The target was the hydrogenase maturation factor HypA from unclassified Candidatus Omnitrophota.

Target sequence: MHELSIVISLMDQIEDVARVNKLVKIDEIQLETGVLRQVIPEVMQEAFESVKLNTICENAVLTILEVPALVVCNKCKSQFEPAIDDFLCKNCNLADVKTLKGNEIILKAIIGDK

Starting minibinder sequence: KKEFELNLEIKEFNFEELNKLFQEYVSEYILKKKNGEKVEEKEIKEAFDELEKKLKDKKFLKIAKVAYRVFIKFLKRPDKKSISILKREFLIP

Here is the predicted structure of the unmutated complex.
Amino acid sequence: MHELSIVISLMDQIEDVARVNKLVKIDEIQLETGVLRQVIPEVMQEAFESVKLNTICENAVLTILEVPALVVCNKCKSQFEPAIDDFLCKNCNLADVKTLKGNEIILKAIIGDK
Amino acid sequence: KKEFELNLEIKEFNFEELNKLFQEYVSEYILKKKNGEKVEEKEIKEAFDELEKKLKDKKFLKIAKVAYRVFIKFLKRPDKKSISILKREFLIP
């Protein structure tokens, strides 16, 4: 249900933005997905195709861009791109890190008409 | 056309109650597909109709209707990847 949850929340946000800005049609939705969220784009696209019917997004294209992970070691402060299953800091040999990027889902932009 | 730069974080909903209903009502059809057994669309529709009767929250009901369409789409695919997707989406919390 991960991807369906995201798409439903996405549609709620787009509807709010469209209402505030008096948009009548959405042509493109630009979504960034952090790699650590392990989104399956095929499932997200299918969920979007289902939910967009009879909405201002009916003819919209969903563009999904994956954002790579970036972490900082809490001990040595080095920044590195971890693997999904390997967060080990090579300097400290510890997995004591803070995530800077790669765990977010961002509605970056929409393109539409008033 | 006009571009609106938003940079808005999208948060997932907690679907624990709905996930339990999916596990209860649709897990057998995923198993049947895995075993090469034929599953009729009518049976799936009936299962989702019964699941929907258990839902009082309007947002969960909307999600269940979208989930039905996604379930049918991947159930009809002949490839083994579709089984892994169905398990991930409907059987794993």
């Amino acid at each position: 249900m991960h991807e369906l949850s995201i798409v439903i929340s996405l549609m709620d946000q787009i509807e709010d933005v469209a209402r505030v800005n008096k948009l009548v049609k959405i042509d493109e939705i630009q979504l960034e997905t952090g790699v650590l969220r392990q989104v399956i784009p095929e499932v997200m696209q299918e969920a979007f195709e289902s939910v967009k019917l009879n909405t201002i997004c009916e003819n919209a294209v969903l563009t999904i861009l994956e954002v790579p992970a970036l972490v900082v070691c809490n001990k040595c402060k080095s920044q590195f791109e971890p693997a999904i299953d390997d967060f080990l800091c090579k300097n400290c040999n510890l997995a004591d890190v803070k995530t800077l990027k790669g765990n977010e889902i961002i509605l970056k932009a929409i393109i539409g008409d008033k | 056309k006009k571009e609106f730069e938003l940079n808005l974080e999208i948060k997932e909903f907690n679907f624990e109650e709905l996930n339990k209903l999916f596990q209860e009502y649709v897990s057998e059809y995923i198993l049947k597909k895995k075993n090469g057994e034929k599953v009729e669309e009518k049976e799936i529709k009936e299962a989702f109709d019964e699941l929907e009767k258990k839902l009082k929250d309007k947002k969960f009901l909307k999600i269940a209707k979208v989930a039905y369409r996604v379930f049918i789409k991947f159930l009809k695919r002949p490839d083994k990847k579709s089984i892994s997707i169905l398990k991930r989406e409907f059987l794993i919390p």

Every structure and every judgment about binding here came from computation, not measurement.

The first variant, R69F+F74L, was predicted to bind about as well as the starting design, which remained the baseline. Both changes lay in the binder's third helix. R69 had rested against target S50 and hydrogen-bonded to its backbone, and phenylalanine kept the contact without the bond. F74 had covered target E42, V43 and E46, whereas the smaller leucine found no lasting partner. Meanwhile, binder K73 formed a salt bridge with target E46 and binder I85 met target I40, which may have offset the losses.

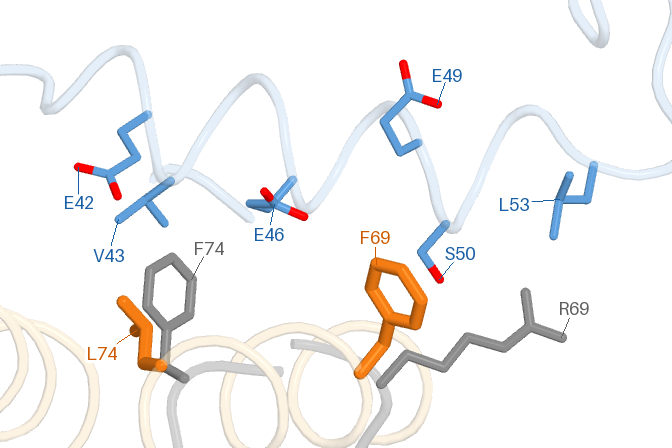
R69F+F74L is shown with old side chains in gray, new ones in orange, and target residues, including E42, V43, E46 and S50, in blue. Each close-up shows one of several predicted models, with close polar atoms joined by dashes; only those that persist from model to model count as bonds in the text.

E89H, in the binder's fourth helix, was predicted to weaken binding. The glutamate had sat near the like-charged target E3, an apparent flaw, but it had also hydrogen-bonded to the backbone of target M1. Histidine instead engaged target V43, E46 and A47, and binder V66, R69 and V70 each gave up some packing. Losing the hold on the target's N-terminus probably cost more than removing the repulsion saved.

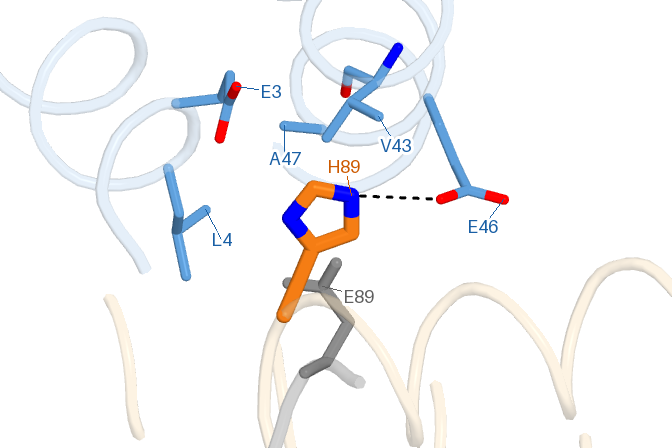
E89H is shown near target E3, V43, E46 and A47, with the old binder overlaid on the new pose.

A67V+E89I was also a predicted loss. In the third helix, valine only grazed target M1 and L4, as alanine had. Isoleucine at 89 lay against target M1 and V43, but the hydrogen bonds to M1 disappeared, as did the salt bridge from binder K81 to target E42. This again suggested a role for polar bonding at M1, although the two changes were not separated.

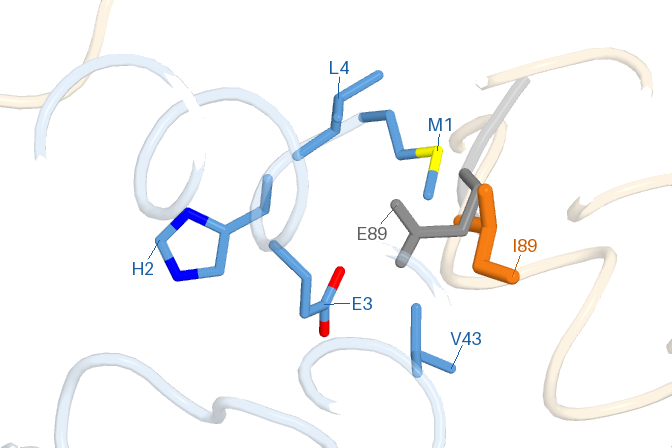
E89I is shown with target M1, H2, E3, L4 and V43.

E3M+K81H left predicted binding essentially unchanged and was not kept. On the binder's first strand, methionine retained the contact with target I111 and also reached A109, both suitable neighbors for a nonpolar chain. In the fourth helix, histidine replaced the lysine's salt bridge to target E42 with a hydrogen bond. The effects may have cancelled, or each may have been small.

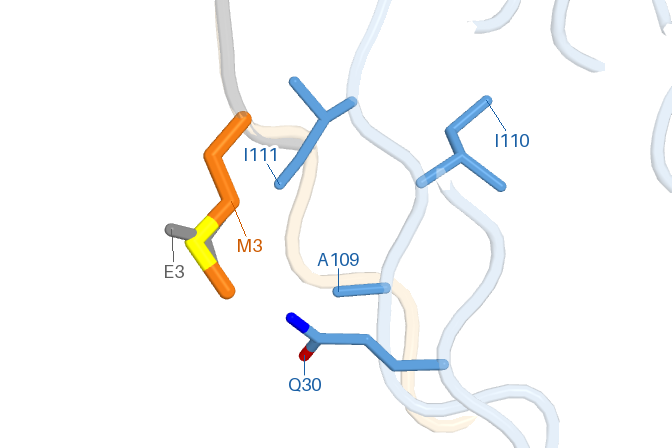
E3M is shown beside target Q30, A109, I110 and I111.

F15Y was predicted to strengthen binding and became part of the baseline. In the loop before the binder's first helix, phenylalanine had touched target M1, L4 and S5, while tyrosine touched M1, H2 and S5. Binder R69 also gained a hydrogen bond to target S50. A ring bearing a hydroxyl plausibly suited this partly polar patch, though no hydrogen bond from the tyrosine to the target was seen.

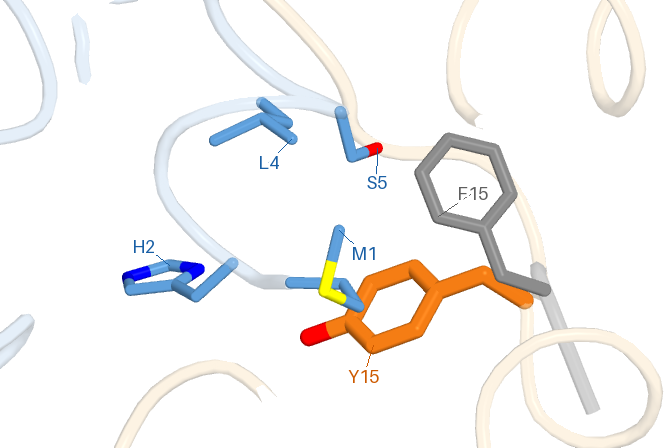
F15Y is shown among target M1, H2, L4 and S5.

F74M was expected to hurt relative to this new baseline. Methionine kept the third helix in touch with target E46 but let go of E42 and V43, and binder I63 and V66 lost target L4. A flexible chain may have covered this surface less well than a broad ring. Leucine had been tolerated here, but alongside R69F and on the earlier baseline, so the ring was not indispensable in every setting.

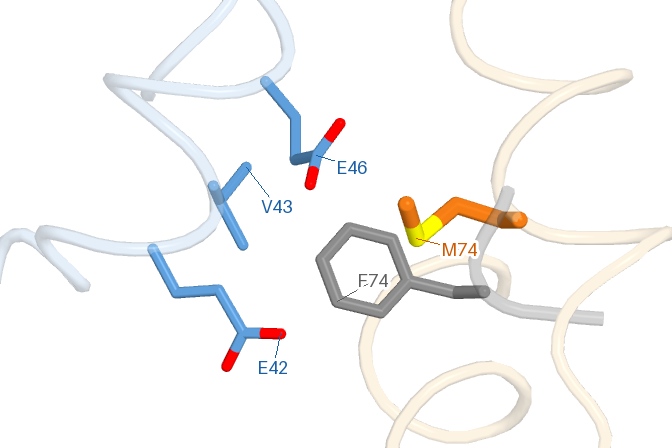
F74M is shown facing target E42, V43 and E46.

N19M+V66N produced a large predicted loss. Methionine in the binder's first helix made fuller contact with target M1. In the third helix, V66 had nestled among the nonpolar target residues L4, A47 and V51; asparagine stayed against L4 and V51, lost A47 and hydrogen-bonded to S50. Stripping water from an amide in such a greasy site was a likely cost, but a contribution from N19M could not be excluded.

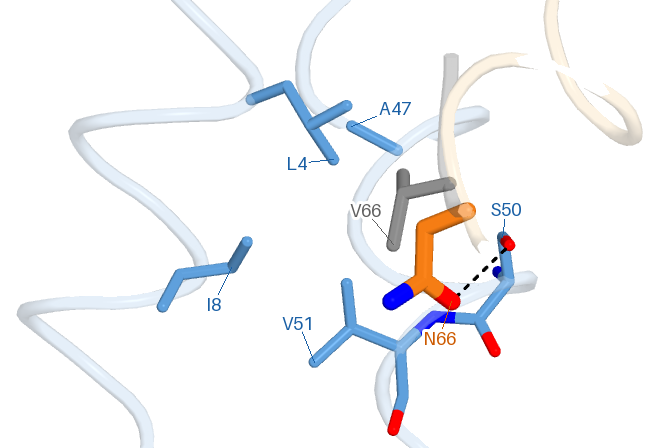
V66N is shown with target L4, I8, A47, S50 and V51.

E5T+V70S was predicted to weaken binding. Position 5, on the first strand, only skimmed target K108 and A109 with either side chain. V70 in the third helix had leaned on target E46 and A47, and the smaller, polar serine held neither. Binder V66 lost target A47 too. Reduced packing along this helix seemed the likelier cause, though neither change was tested alone.

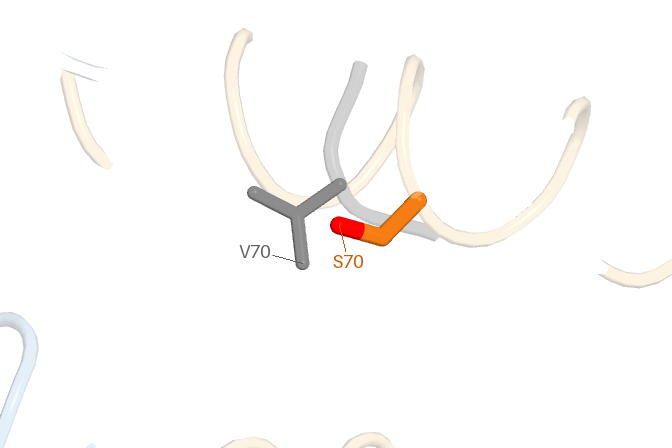
V70S is shown with the old binder overlaid on the new pose and no target residue near enough to draw.

For R69I, the prediction was a loss. Arginine had reached from the third helix to target S50, providing both packing and hydrogen bonds. The shorter, branched isoleucine, whose side chain cannot donate such bonds, made no persistent contact, and binder V66 lost target L4. Giving up these interactions with nothing in return may have explained the result.

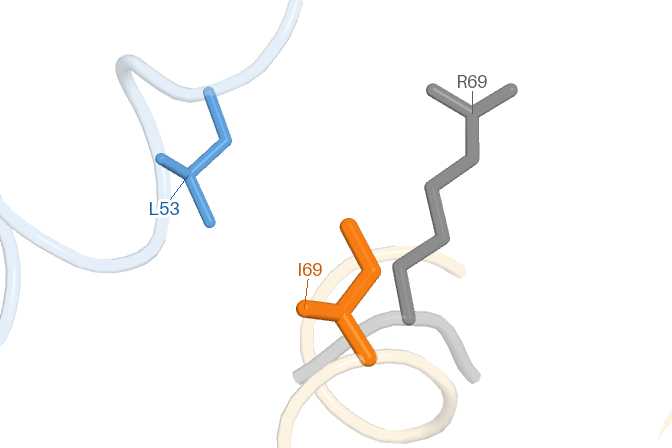
R69I is shown with target L53, the old binder superimposed on the new pose.

N19D+V70N was expected to hurt. Aspartate in the first helix settled against target M1, but asparagine at 70 left target E46 and A47 and merely brushed S50. Binder V66 again lost target A47, and binder R69 lost a hydrogen bond to S50. Both polar replacements of V70 thus hinted at a need for nonpolar packing, although each came with a second change.

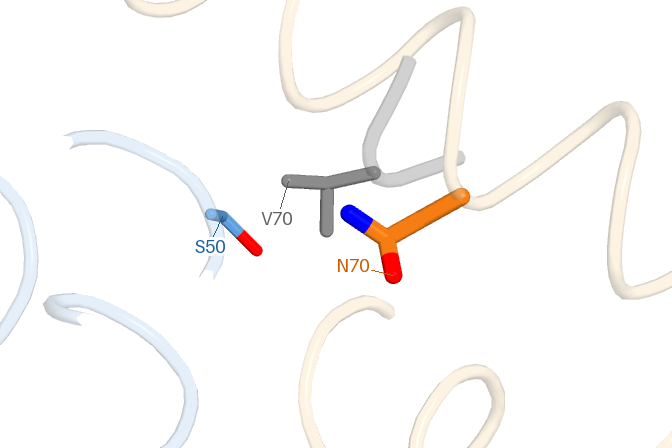
V70N is shown near target S50, with the old binder aligned to the new pose.

E12S, in the loop after the binder's second strand, was predicted to weaken binding. Glutamate had hydrogen-bonded to target H2, formed a salt bridge with R37 and lain along H2, S5 and I6. Serine made only glancing contacts, apparently being too short to span the site. Farther away, the salt bridge between binder K59 and target D12 also vanished.

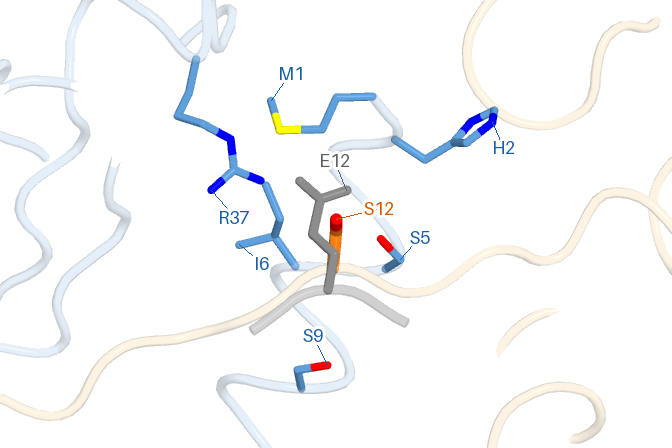
E12S is shown with target residues including H2, S5, I6 and R37.

E12Q made no appreciable difference to predicted binding, and the baseline kept its glutamate. Glutamine hydrogen-bonded to target H2 and R37 and still touched I6, although neighboring binder F13 lost its hold on target S5 and I8. Set beside the serine result, this suggested that reach and hydrogen bonding mattered more here than negative charge.

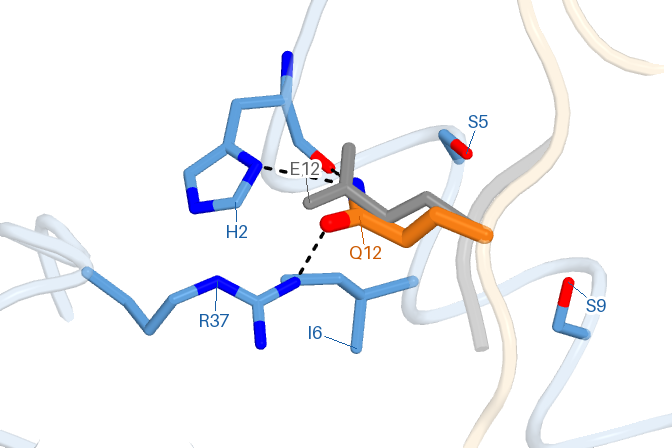
E12Q is shown among target H2, S5, I6, S9 and R37.

K59S+A67T, both in the third helix, brought a predicted loss. Serine could not reproduce the lysine's salt bridge with target D12. Threonine pressed more closely on target M1 than alanine had, while adjacent binder V66 lost target A47. Either the missing charge pair or the added bulk could have been responsible; the earlier variant with a branched residue at 67 had also fared poorly, likewise with a second change.

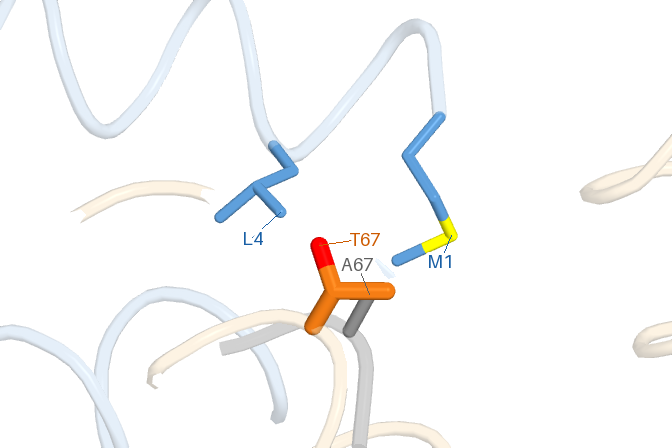
A67T is shown next to target M1 and L4.

Y15W+E89R was expected to hurt. In the binder loop, the bulkier tryptophan kept target M1 but lost H2 and S5. Arginine at 89 turned the repulsion with target E3 into a salt bridge and bonded to the backbone of target Q38, while binder R88 lost its own bond there. The backbone hydrogen bond from position 89 to target M1 also disappeared, as with histidine and isoleucine. Better charge matching was evidently not enough to carry this pair.

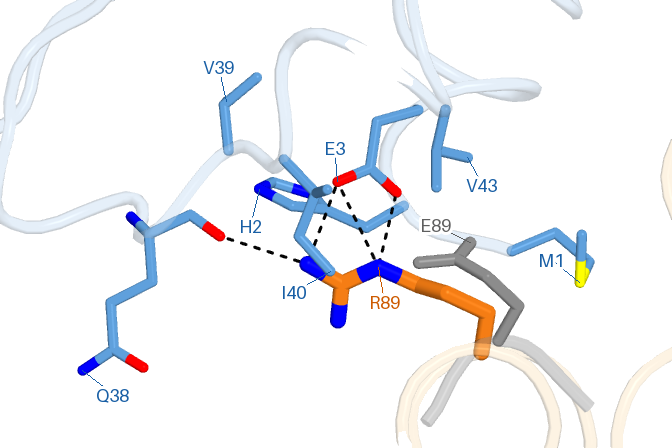
E89R is shown with target residues including M1, E3, Q38 and I40.

F4Y+R69P gave a predicted gain, and both changes joined F15Y in the baseline. On the first strand, tyrosine preserved the phenylalanine's contacts with target N21, L23 and I110, including the backbone pairing with I110, and binder E3 newly reached target A109. Proline at 69 surrendered the hydrogen bonds to target S50 and scarcely met it. The contacts did not explain the gain, especially since proline often strains a helix, and neither change could be credited alone. The result did indicate that the S50 bonds were dispensable in this combination.

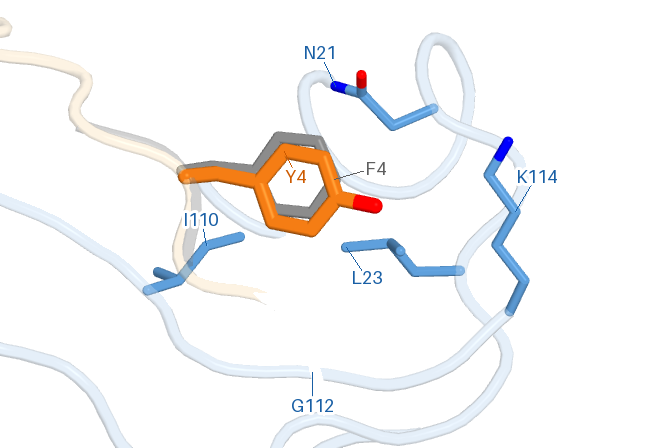
F4Y is shown with target N21, L23, I110, G112 and K114.

L51I was predicted to weaken binding compared with the updated baseline. Neither leucine nor isoleucine at this position in the binder's second helix had any sustained contact with the target, so the interface offered no explanation. Isoleucine branches closer to the backbone and may have disturbed the binder's own packing.

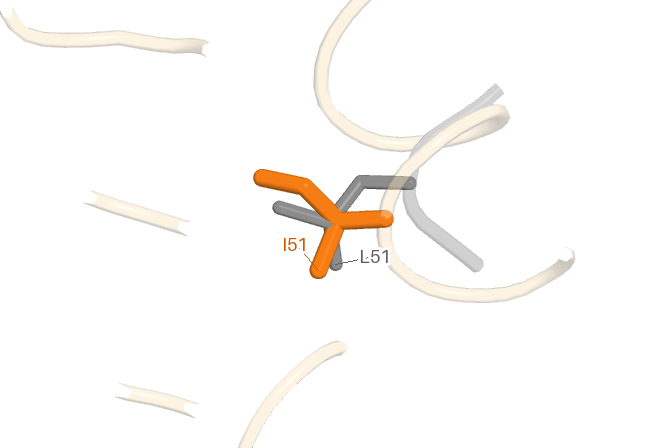
L51I is shown with no target residue within drawing range.

E3K was neutral in the prediction and was not carried forward. Lysine on the binder's first strand lay across target A109 and I111 just as glutamate had, and binder L6 added a contact with A109. Together with the earlier methionine, this charge reversal suggested that the position accepted long side chains regardless of charge.

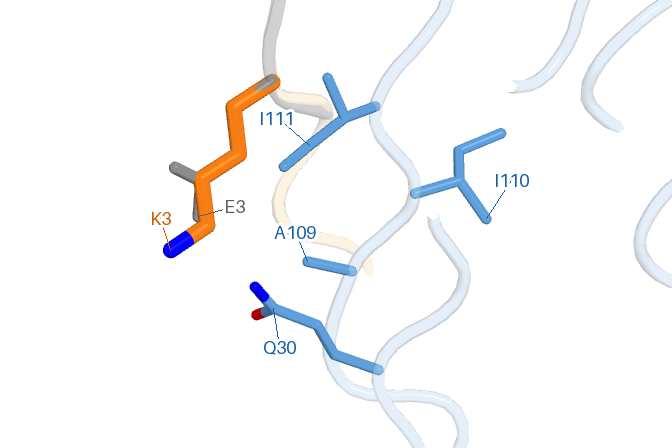
E3K is shown alongside target Q30, A109, I110 and I111.

The best design overall carried F4Y+F15Y+R69P. Its interface was modelled with confidence, and it was predicted to bind better than the starting design.

Final sequence: KKEYELNLEIKEFNYEELNKLFQEYVSEYILKKKNGEKVEEKEIKEAFDELEKKLKDKKFLKIAKVAYPVFIKFLKRPDKKSISILKREFLIP

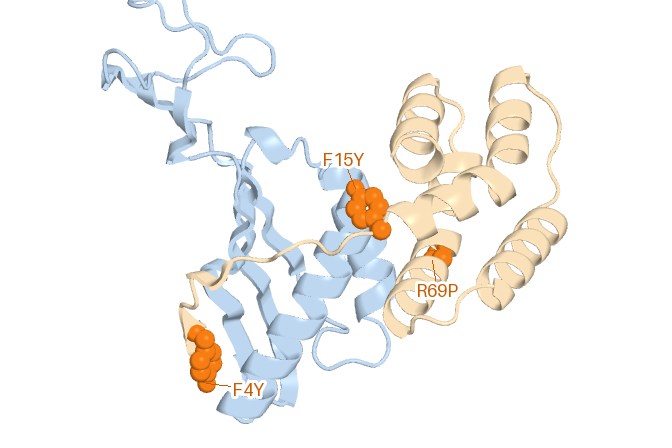
The whole final complex is shown with the target in pale blue, the binder in pale orange and the changed side chains as orange spheres.

The predictions favored a binder that paired its backbone with the target strand from I105 to G112 while holding the target's N-terminus and nearby helices. Binder positions 2 to 10 supplied the pairing, with an aromatic residue at 4 and nonpolar L6 and I10 alongside, although the latter two were never varied. Around the target's N-terminus, the preferred binder residues were tyrosine at 15, a long hydrogen-bonding residue such as glutamate or glutamine at 12, and glutamate at 89 despite its like-charged neighbor. Against the target helix from E42 to V51, the predictions favored valines at binder positions 66 and 70, judging from paired changes, and phenylalanine over methionine at 74. Binder position 3 was permissive, while proline at 69 had support only together with F4Y.

The changes to avoid, by these predictions, were shortening binder residue 12, placing polar groups at 66 or 70, introducing isoleucine at 51 or 69, and trading the hydrogen bonds between binder E89 and target M1 for a seemingly better charge match.